Student: The target is BH1044 protein from Halalkalibacterium halodurans, and both chains are numbered sequentially.
Target sequence: MTKDDPAIVYVYEQEGKPVGVFSFLKQASWFLDFFYIDVSTIGNGYGRKMWHEMIACAKKENISSFLIESDPNAEPFYKKMGAHRIGETPSSVFANRMLPLLKVDVN
Starting nanobody: QVQLVESGGGLVQAGGSLRLSCAASGSISSMRGMGWYRQAPGKQRELVAAIFINGYTFYADSVKGRFTLSRDNAKNTVYLQMNSLKPEDTAVYYCNVANFASYWGQGTQVTVSS

Folding the sequences together gives this model.
Amino acid sequence: MTKDDPAIVYVYEQEGKPVGVFSFLKQASWFLDFFYIDVSTIGNGYGRKMWHEMIACAKKENISSFLIESDPNAEPFYKKMGAHRIGETPSSVFANRMLPLLKVDVN
Amino acid sequence: QVQLVESGGGLVQAGGSLRLSCAASGSISSMRGMGWYRQAPGKQRELVAAIFINGYTFYADSVKGRFTLSRDNAKNTVYLQMNSLKPEDTAVYYCNVANFASYWGQGTQVTVSS
Repeated sequence: MTKDDPAIVYVYEQEGKPVGVFSFLKQASWFLDFFYIDVSTIGNGYGRKMWHEMIACAKKENISSFLIESDPNAEPFYKKMGAHRIGETPSSVFANRMLPLLKVDVN
Repeated sequence: QVQLVESGGGLVQAGGSLRLSCAASGSISSMRGMGWYRQAPGKQRELVAAIFINGYTFYADSVKGRFTLSRDNAKNTVYLQMNSLKPEDTAVYYCNVANFASYWGQGTQVTVSS
């Protein structure tokens, strides 16, 4: 019996309106697959706020750690939030490009 | 460099329909969340809809009920079916994977006349 690869999707809301979405994807390890916050939140620190909500969701889902194939421009943000670089990995999107591979320990 | 190609835009009257395509190289779209974004003149790019590997879809409130995402894994392509189009939907539409916000294609122009 083949089990589906689980994806866990959350919508981040402010004042009852969706302003962001994030997703974990289980393969050999958990990955942060999607992490988007709406442009209406620019300059308001909602990236950090959504990160903290995401970490709380990871705890609720019993995800003890997850990986990020990081956009190079986003690596500073993820590191500031507590991710640490464990190496690099071939980009799953852009041929012949190596991306920072980051790990986040939850708890 | 960019392995995502948008197509399907055009000029359409209000109330009309268009289907956008996002073709990805390899099997990347079948393994990752994919989003459609749009940018109108003088506005910032915003997420319109997203589809995840488990088939869940997210829609912005402004398009919910009118737009539908689908994925054809055999063709490694994500489609955005846009129905009941409004002049407010006029924008350049882009597809992307969420964690690669540094890379954007040329997009495809959608223009909805009143």

Tutor: Every structure and every effect on binding discussed here is computed by a structure prediction model, not measured in a laboratory.

Student: Step 1 is Gly35Thr/Phe52Met, in CDR1 and CDR2. What do these mutations do to the starting design?

Tutor: Predicted binding is strongly reduced, so the baseline stays as it is. In the baseline, Phe52 packs against the target's Val9, Val21, Ser23 and Phe34, while Gly35 only grazes Phe34. With both mutations, the model no longer places the nanobody confidently. Methionine is hydrophobic but lacks an aromatic ring, which may matter in this pocket, though Gly35Thr could equally be responsible.

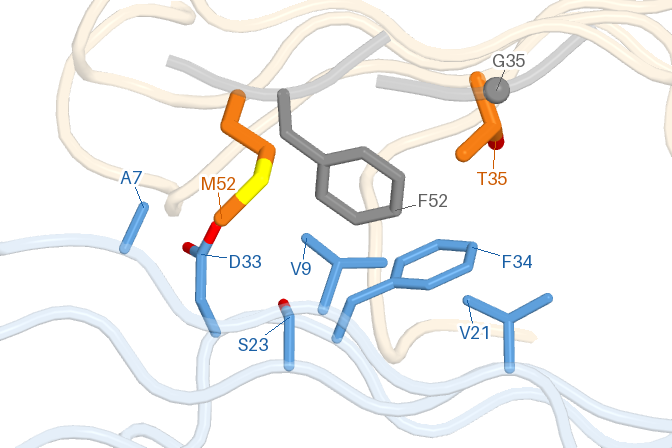
Close-up of Phe52Met and Gly35Thr, with old side chains gray, new ones orange and target residues, including Val9, Val21 and Phe34, blue. These views use one predicted model apiece and draw its polar contacts as dashes; the description keeps to bonds found in a majority of the models.

Student: Step 2 combines Gly33Ala in CDR1, Tyr56Phe in CDR2 and Phe100Tyr in CDR3. How does the baseline respond?

Tutor: This triple mutant is a much poorer predicted binder and is not kept. It also sits differently on the target. Gly33 loses its backbone hydrogen bond to the target's Asp33, and Ala33 packs on Tyr36 instead. Phe56 keeps Tyr56's contact with Val9. Residue 100 leaves Asp71, Val93, Phe94 and Leu99 for Phe35 and Ala74. The whole placement shifts, so no single mutation can be blamed.

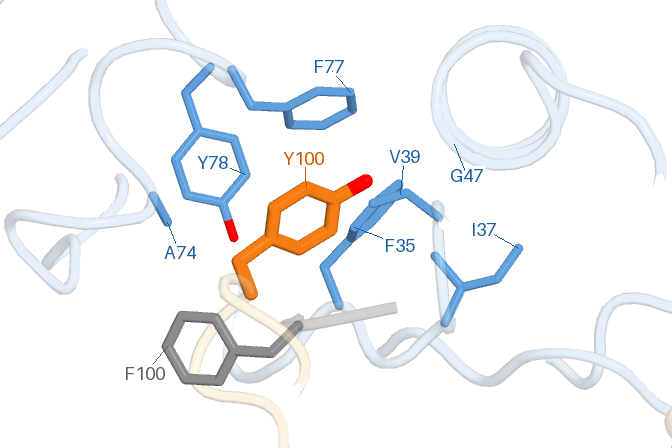
Close-up of Phe100Tyr, the old binder laid onto the new pose, with the target's Phe35 and Ala74 among the residues drawn.

Student: In step 3, two CDR2 residues change: Asn54Asp/Phe58Leu. What follows?

Tutor: Predicted binding drops a long way, and the baseline stands. Asn54's side chain had hydrogen-bonded to the backbone of the target's Ala7, and Phe58 had packed on Val11 and Pro18. The mutant has no reliable placement, so its new contacts can't be read. One possible factor is the negative charge aspartate brings next to Ala7, but the pair can't be separated.

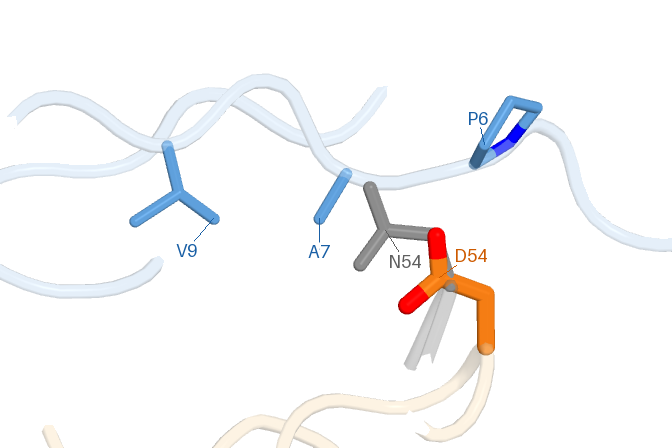
Close-up of Asn54Asp near the target's Pro6, Ala7 and Val9.

Student: Step 4 is Phe52Ala in CDR2 with Phe100Asp and Ser102Arg in CDR3. What is the effect?

Tutor: The result is a far poorer predicted binder, and the baseline is unchanged. Phe52 loses its ring at the Val9, Val21, Ser23 and Phe34 site. Phe100 had packed on the target's Asp71, Val93, Phe94 and Leu99, and Ser102 had hydrogen-bonded to Asp71 through both backbone and side chain. The predicted complex becomes unreliable, perhaps partly because Asp100 puts a charge into a mostly hydrophobic patch.

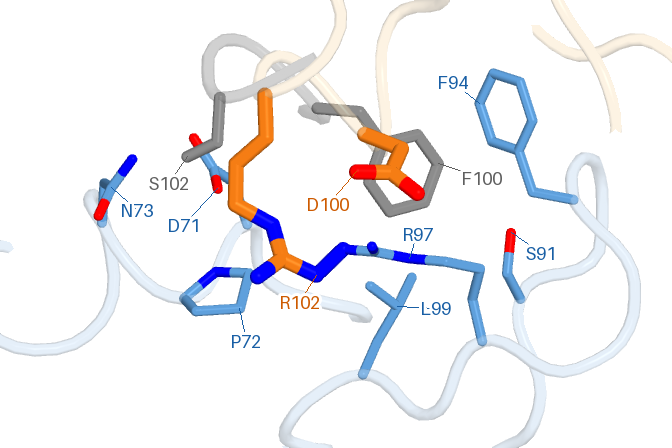
Close-up of Phe100Asp and Ser102Arg, with the target's Asp71, Phe94 and Leu99 among the residues drawn.

Student: Step 5 is Gly35Asp/Tyr56Leu, again one mutation in CDR1 and one in CDR2. How does it fare?

Tutor: It fares badly: predicted binding is greatly reduced, and neither mutation is carried forward. Tyr56 packs on the target's Val9, a contact that hydrophobic leucine might be expected to keep, so the contacts alone don't explain the size of the drop. Gly35 lies close to Phe34, and any replacement is bulkier, which may be part of the problem. No dependable placement remains to check.

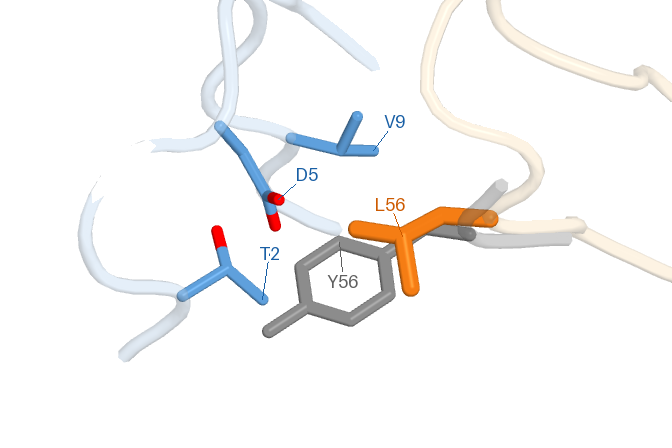
Close-up of Tyr56Leu near the target's Thr2, Asp5 and Val9.

Student: Step 6 is Ile28Asp/Phe52Ser/Ala101His, one mutation in each CDR. What happens to the interface?

Tutor: The model loses confidence in it, and predicted binding is far weaker, so the baseline remains. Ile28 had packed on the target's Val93, Phe52 on Val9, Val21, Ser23 and Phe34, and Ala101 had made a backbone hydrogen bond to Asp71. Aspartate and serine are polar replacements at hydrophobic contacts, a plausible but unproven cause.

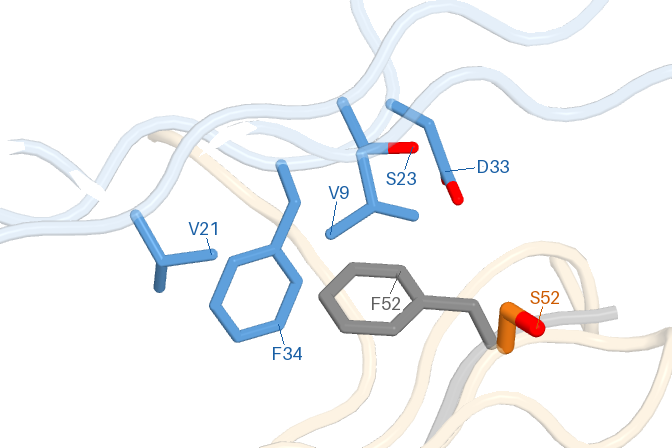
Close-up of Phe52Ser, the variant laid onto the earlier design's pose, near the target's Val9, Val21, Ser23, Asp33 and Phe34.

Student: Step 7 is Ile53Pro/Tyr56Phe/Phe100Tyr. Two of these mutations appeared in step 2. What does this combination do?

Tutor: Predicted binding is improved, and all three mutations enter the baseline. Ile53 only brushed the target's Ala7 and Leu25, whereas Pro53 packs on Ala7. Phe56 keeps Val9 and adds Val11. Tyr100 keeps Val93, Phe94 and Leu99, loses Asp71 and gains a hydrogen bond to Glu69. Val2 now packs on Val93, while Arg32 loses its salt bridge with Glu69 but keeps the one with Asp33. Tyrosine may suit position 100 by pairing an aromatic ring with a polar group, though the three effects aren't isolated.

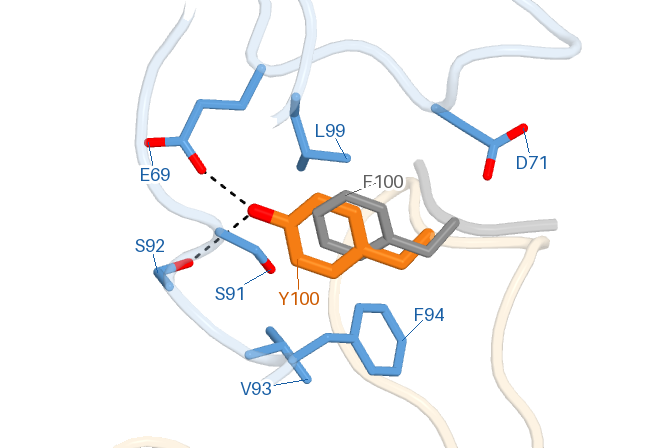
Close-up of Phe100Tyr, with the target's Glu69, Val93, Phe94 and Leu99 among the residues drawn.

Student: From that new baseline, step 8 is Gly33Leu/Tyr100Arg. Does the target's acidic Glu69 favor arginine?

Tutor: Overall, this is a much poorer predicted binder, and the baseline holds. Arg100 does form salt bridges with the target's Asp33 and Glu69, but residue 100 loses its packing on Val93, Phe94 and Leu99. Leu33 packs on Phe34, yet the backbone hydrogen bond to Asp33 is gone. Arg32 also loses its salt bridge with Asp33, Tyr37 its contact with Tyr36, and Ala50 its contact with Phe34. The new charge pairs probably don't repay the lost packing.

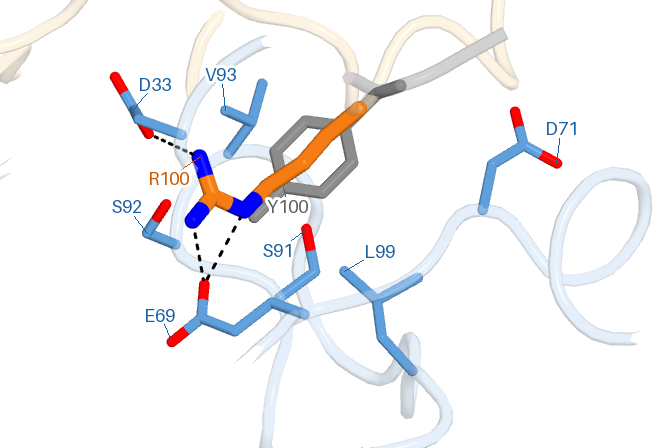
Close-up of Tyr100Arg, with the target's Asp33, Glu69, Val93 and Leu99 among the residues drawn.

Student: Step 9 is Gly35His/Phe52Pro/Val97Pro, spread over the three CDRs. What is the outcome?

Tutor: There is a large loss of predicted binding, and nothing is adopted. Phe52 had filled the site formed by the target's Val9, Val21, Ser23 and Phe34, and Val97 had packed on Val93. The mutant's placement can't be trusted. Proline is smaller than phenylalanine and not aromatic, so it may fill the Phe52 site poorly, but the other two mutations are also suspects.

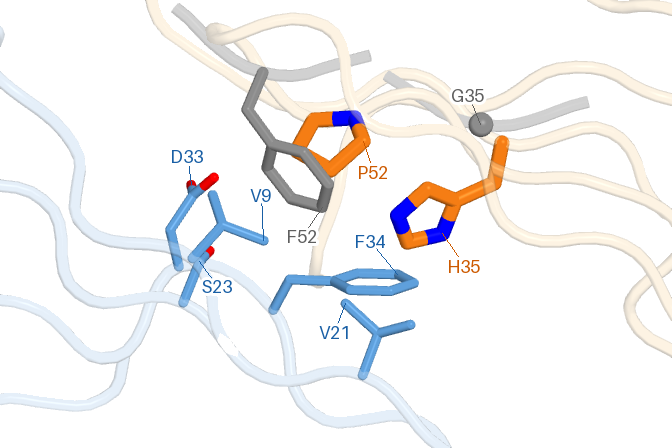
Close-up of Phe52Pro and Gly35His near the target's Val9, Val21, Ser23, Asp33 and Phe34.

Student: Step 10 is Ser30Arg/Phe56Tyr/Ser102Arg, which returns position 56 to its starting residue. Where does that leave predicted binding?

Tutor: It is reduced, though less drastically than in the other losing steps so far, and the baseline stays. Residue 30 has no steady contact before or after, and Tyr56 keeps Val9 and Val11. Arg102 packs on the target's Asn73, but both of Ser102's hydrogen bonds to Asp71 vanish, as does Ala101's backbone bond there. Gln1 and Val2 lose Ala95 and Val93. Arg32 gains contacts with Asp33, Glu69 and Val93, which apparently don't compensate.

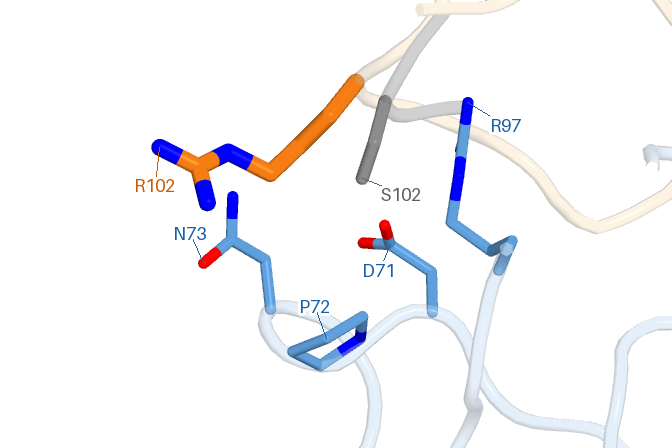
Close-up of Ser102Arg near the target's Asp71, Pro72, Asn73 and Arg97.

Student: Step 11 is Arg32Tyr/Gly33Arg in CDR1 with Phe58Arg in CDR2. How does the baseline take it?

Tutor: Poorly: predicted binding falls sharply, and the baseline is kept. Arg32 had a salt bridge with the target's Asp33 and a hydrogen bond to Ser92, Gly33 a backbone bond to Asp33, and Phe58 packing on Val11, Pro18 and Val21. No trustworthy arrangement replaces them. Arginine's charge is a likely mismatch for Phe58's hydrophobic surroundings, but three changes are tangled together.

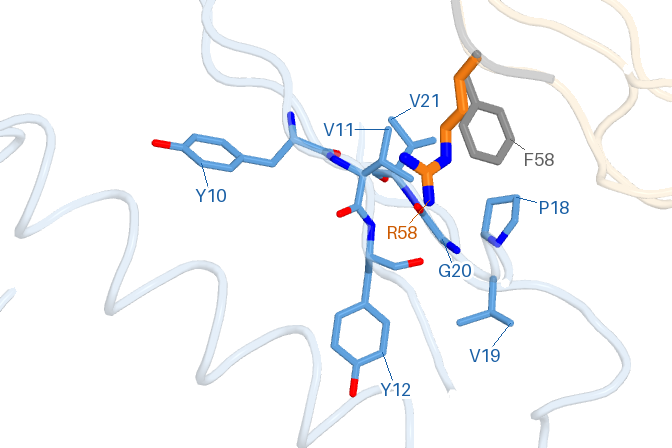
Close-up of Phe58Arg, the variant laid onto the earlier design's pose, with the target's Val11, Pro18 and Val21 among the residues drawn.

Student: Step 12 is Pro53Ile/Phe58Arg, with position 53 going back to its starting residue. What changes?

Tutor: The pair is a far poorer predicted binder, so Pro53 and Phe58 stay. Pro53 had packed on the target's Ala7, and Phe58 on Val11, Pro18 and Val21. Because Ile53 was present in the workable starting design, Phe58Arg is the stronger suspect, again placing a charge among hydrophobic residues. The mutant complex is too uncertain to confirm that.

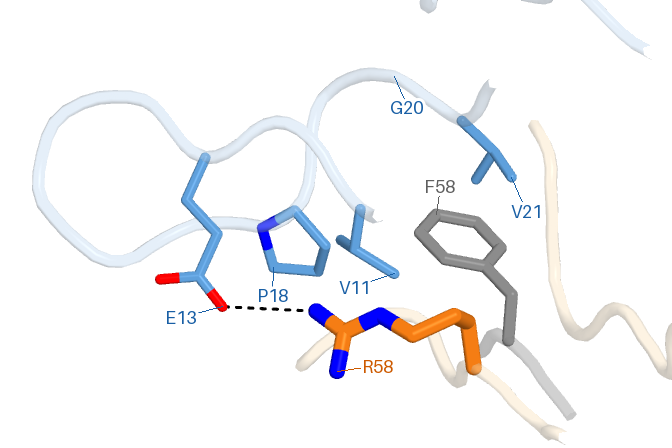
Close-up of Phe58Arg near the target's Val11, Glu13, Pro18, Gly20 and Val21.

Student: Step 13 is Gly26Asn in CDR1 with Ala101Asn in CDR3. What is their effect?

Tutor: Together they give a better predicted binder, and both join the baseline. Position 26 has no steady contact with the target before or after. Asn101 keeps the backbone hydrogen bond to Asp71 that Ala101 made. The one listed gain is Arg32 packing on Asp33 alongside its salt bridge. These contacts don't really explain the improvement, nor which mutation matters.

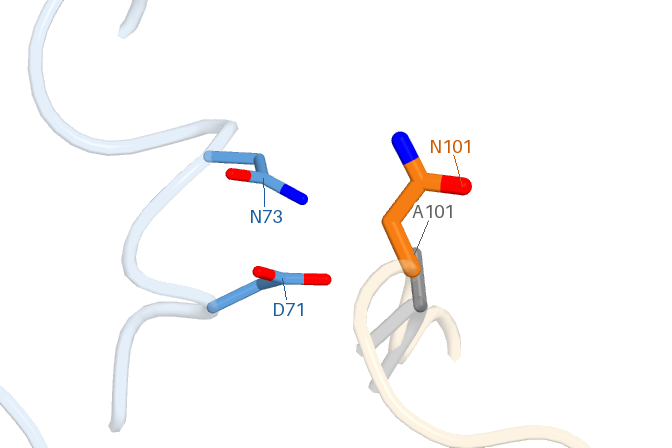
Close-up of Ala101Asn near the target's Asp71 and Asn73.

Student: Step 14 is Arg32Tyr/Tyr59Trp. What does the updated baseline make of these?

Tutor: Predicted binding is heavily reduced, and the baseline stays put. The nanobody shifts to a different placement. Tyr32 packs on the target's Asp71, but Arg32's salt bridge with Asp33 and hydrogen bond to Ser92 are lost. Position 59 goes from a faint touch on Pro18 to no steady contact. Tyrosine has no positive charge to pair with Asp33, which probably contributes.

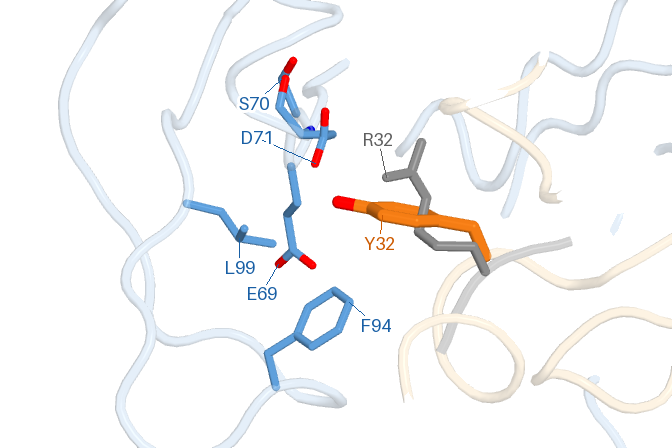
Close-up of Arg32Tyr, the old binder laid onto the new pose, with the target's Glu69, Asp71 and Phe94 among the residues drawn.

Student: Step 15 is Gly33Phe/Asn54Ile/Tyr103Arg, one mutation per CDR. How does it turn out?

Tutor: It is a much poorer predicted binder, and none of the three is retained. The baseline has Gly33's backbone bond to the target's Asp33, Asn54's side-chain bond to the backbone of Ala7, and Tyr103 packed on Phe94. The mutant can't be placed with confidence. Isoleucine's side chain cannot hydrogen-bond as asparagine's does, a possible share of the loss.

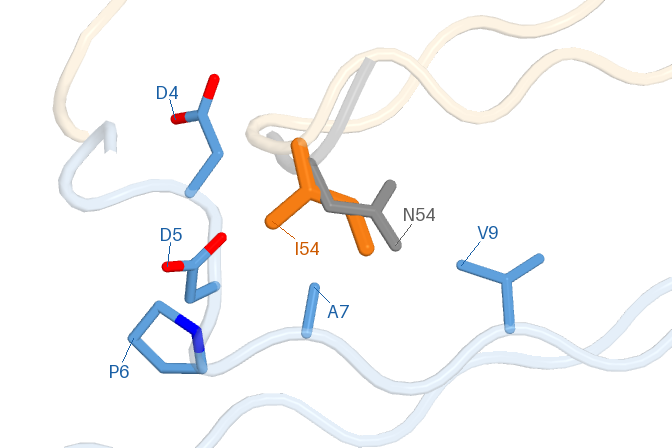
Close-up of Asn54Ile, the variant laid onto the earlier design's pose, with the target's Asp5, Pro6 and Ala7 among the residues drawn.

Student: Step 16 is Asn54Tyr/Tyr100Phe, and position 100 goes back to its starting residue. What is the result?

Tutor: Predicted binding is again strongly reduced, and the baseline is unchanged. Tyr54 packs on the target's Asp5 and Pro6, losing Asn54's contact with Ala7 and the hydrogen bond to its backbone. Phe100 keeps Phe94 and Leu99 and touches Asp71, but loses Val93. Val2 also loses a backbone hydrogen bond with Val93. Since the starting design had Phe100, Asn54Tyr may be the more damaging change, though they were not tested apart.

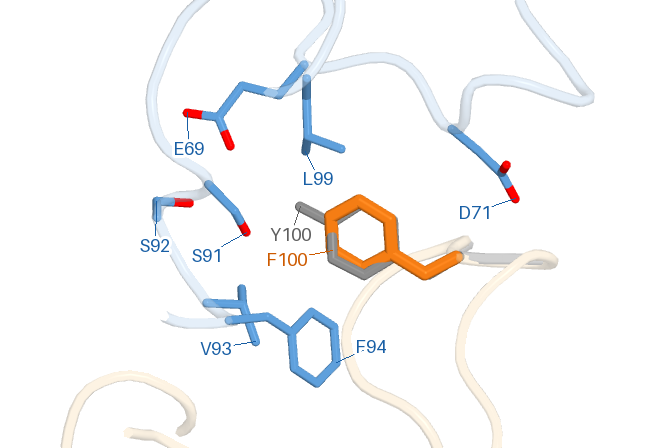
Close-up of Tyr100Phe, with the target's Asp71, Val93, Phe94 and Leu99 among the residues drawn.

Student: Which design is best overall, then?

Tutor: The baseline from step 13, carrying Gly26Asn/Ile53Pro/Tyr56Phe/Phe100Tyr/Ala101Asn. It is a far better predicted binder than the start, with moderate confidence in its interface.
Best design: QVQLVESGGGLVQAGGSLRLSCAASNSISSMRGMGWYRQAPGKQRELVAAIFPNGFTFYADSVKGRFTLSRDNAKNTVYLQMNSLKPEDTAVYYCNVANYNSYWGQGTQVTVSS

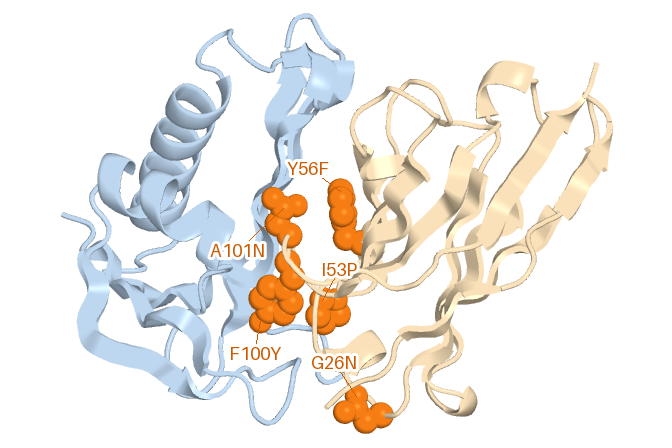
The whole final complex, target pale blue and binder pale orange, with side chains that differ from the start as orange spheres.

Student: What does this target want from a binder?

Tutor: The predictions favor an aromatic CDR2 surface against the target's hydrophobic strands: Phe52 on Val9, Val21 and Phe34, Phe56 on Val9 and Val11, and Phe58 on Val11, Pro18 and Val21. Methionine, alanine, serine and proline at 52, and leucine and arginine at 58, all appeared in losing combinations. Beside them, Asn54 supplies a side-chain hydrogen bond to Ala7's backbone, and every replacement there came with a large loss.

In CDR1, the predictions favor a positive Arg32 facing Asp33, and small glycines at 33 and 35. In CDR3, they favor an aromatic residue at 100 against Val93, Phe94 and Leu99, with tyrosine in the best design, and a small Ser102 bonded to Asp71. What to avoid is charge in the hydrophobic patches, even where an acidic neighbor seems inviting, and bulk at the two glycines. Most of these mutations were tested in groups, so each lesson is a well-supported suspicion rather than an isolated effect.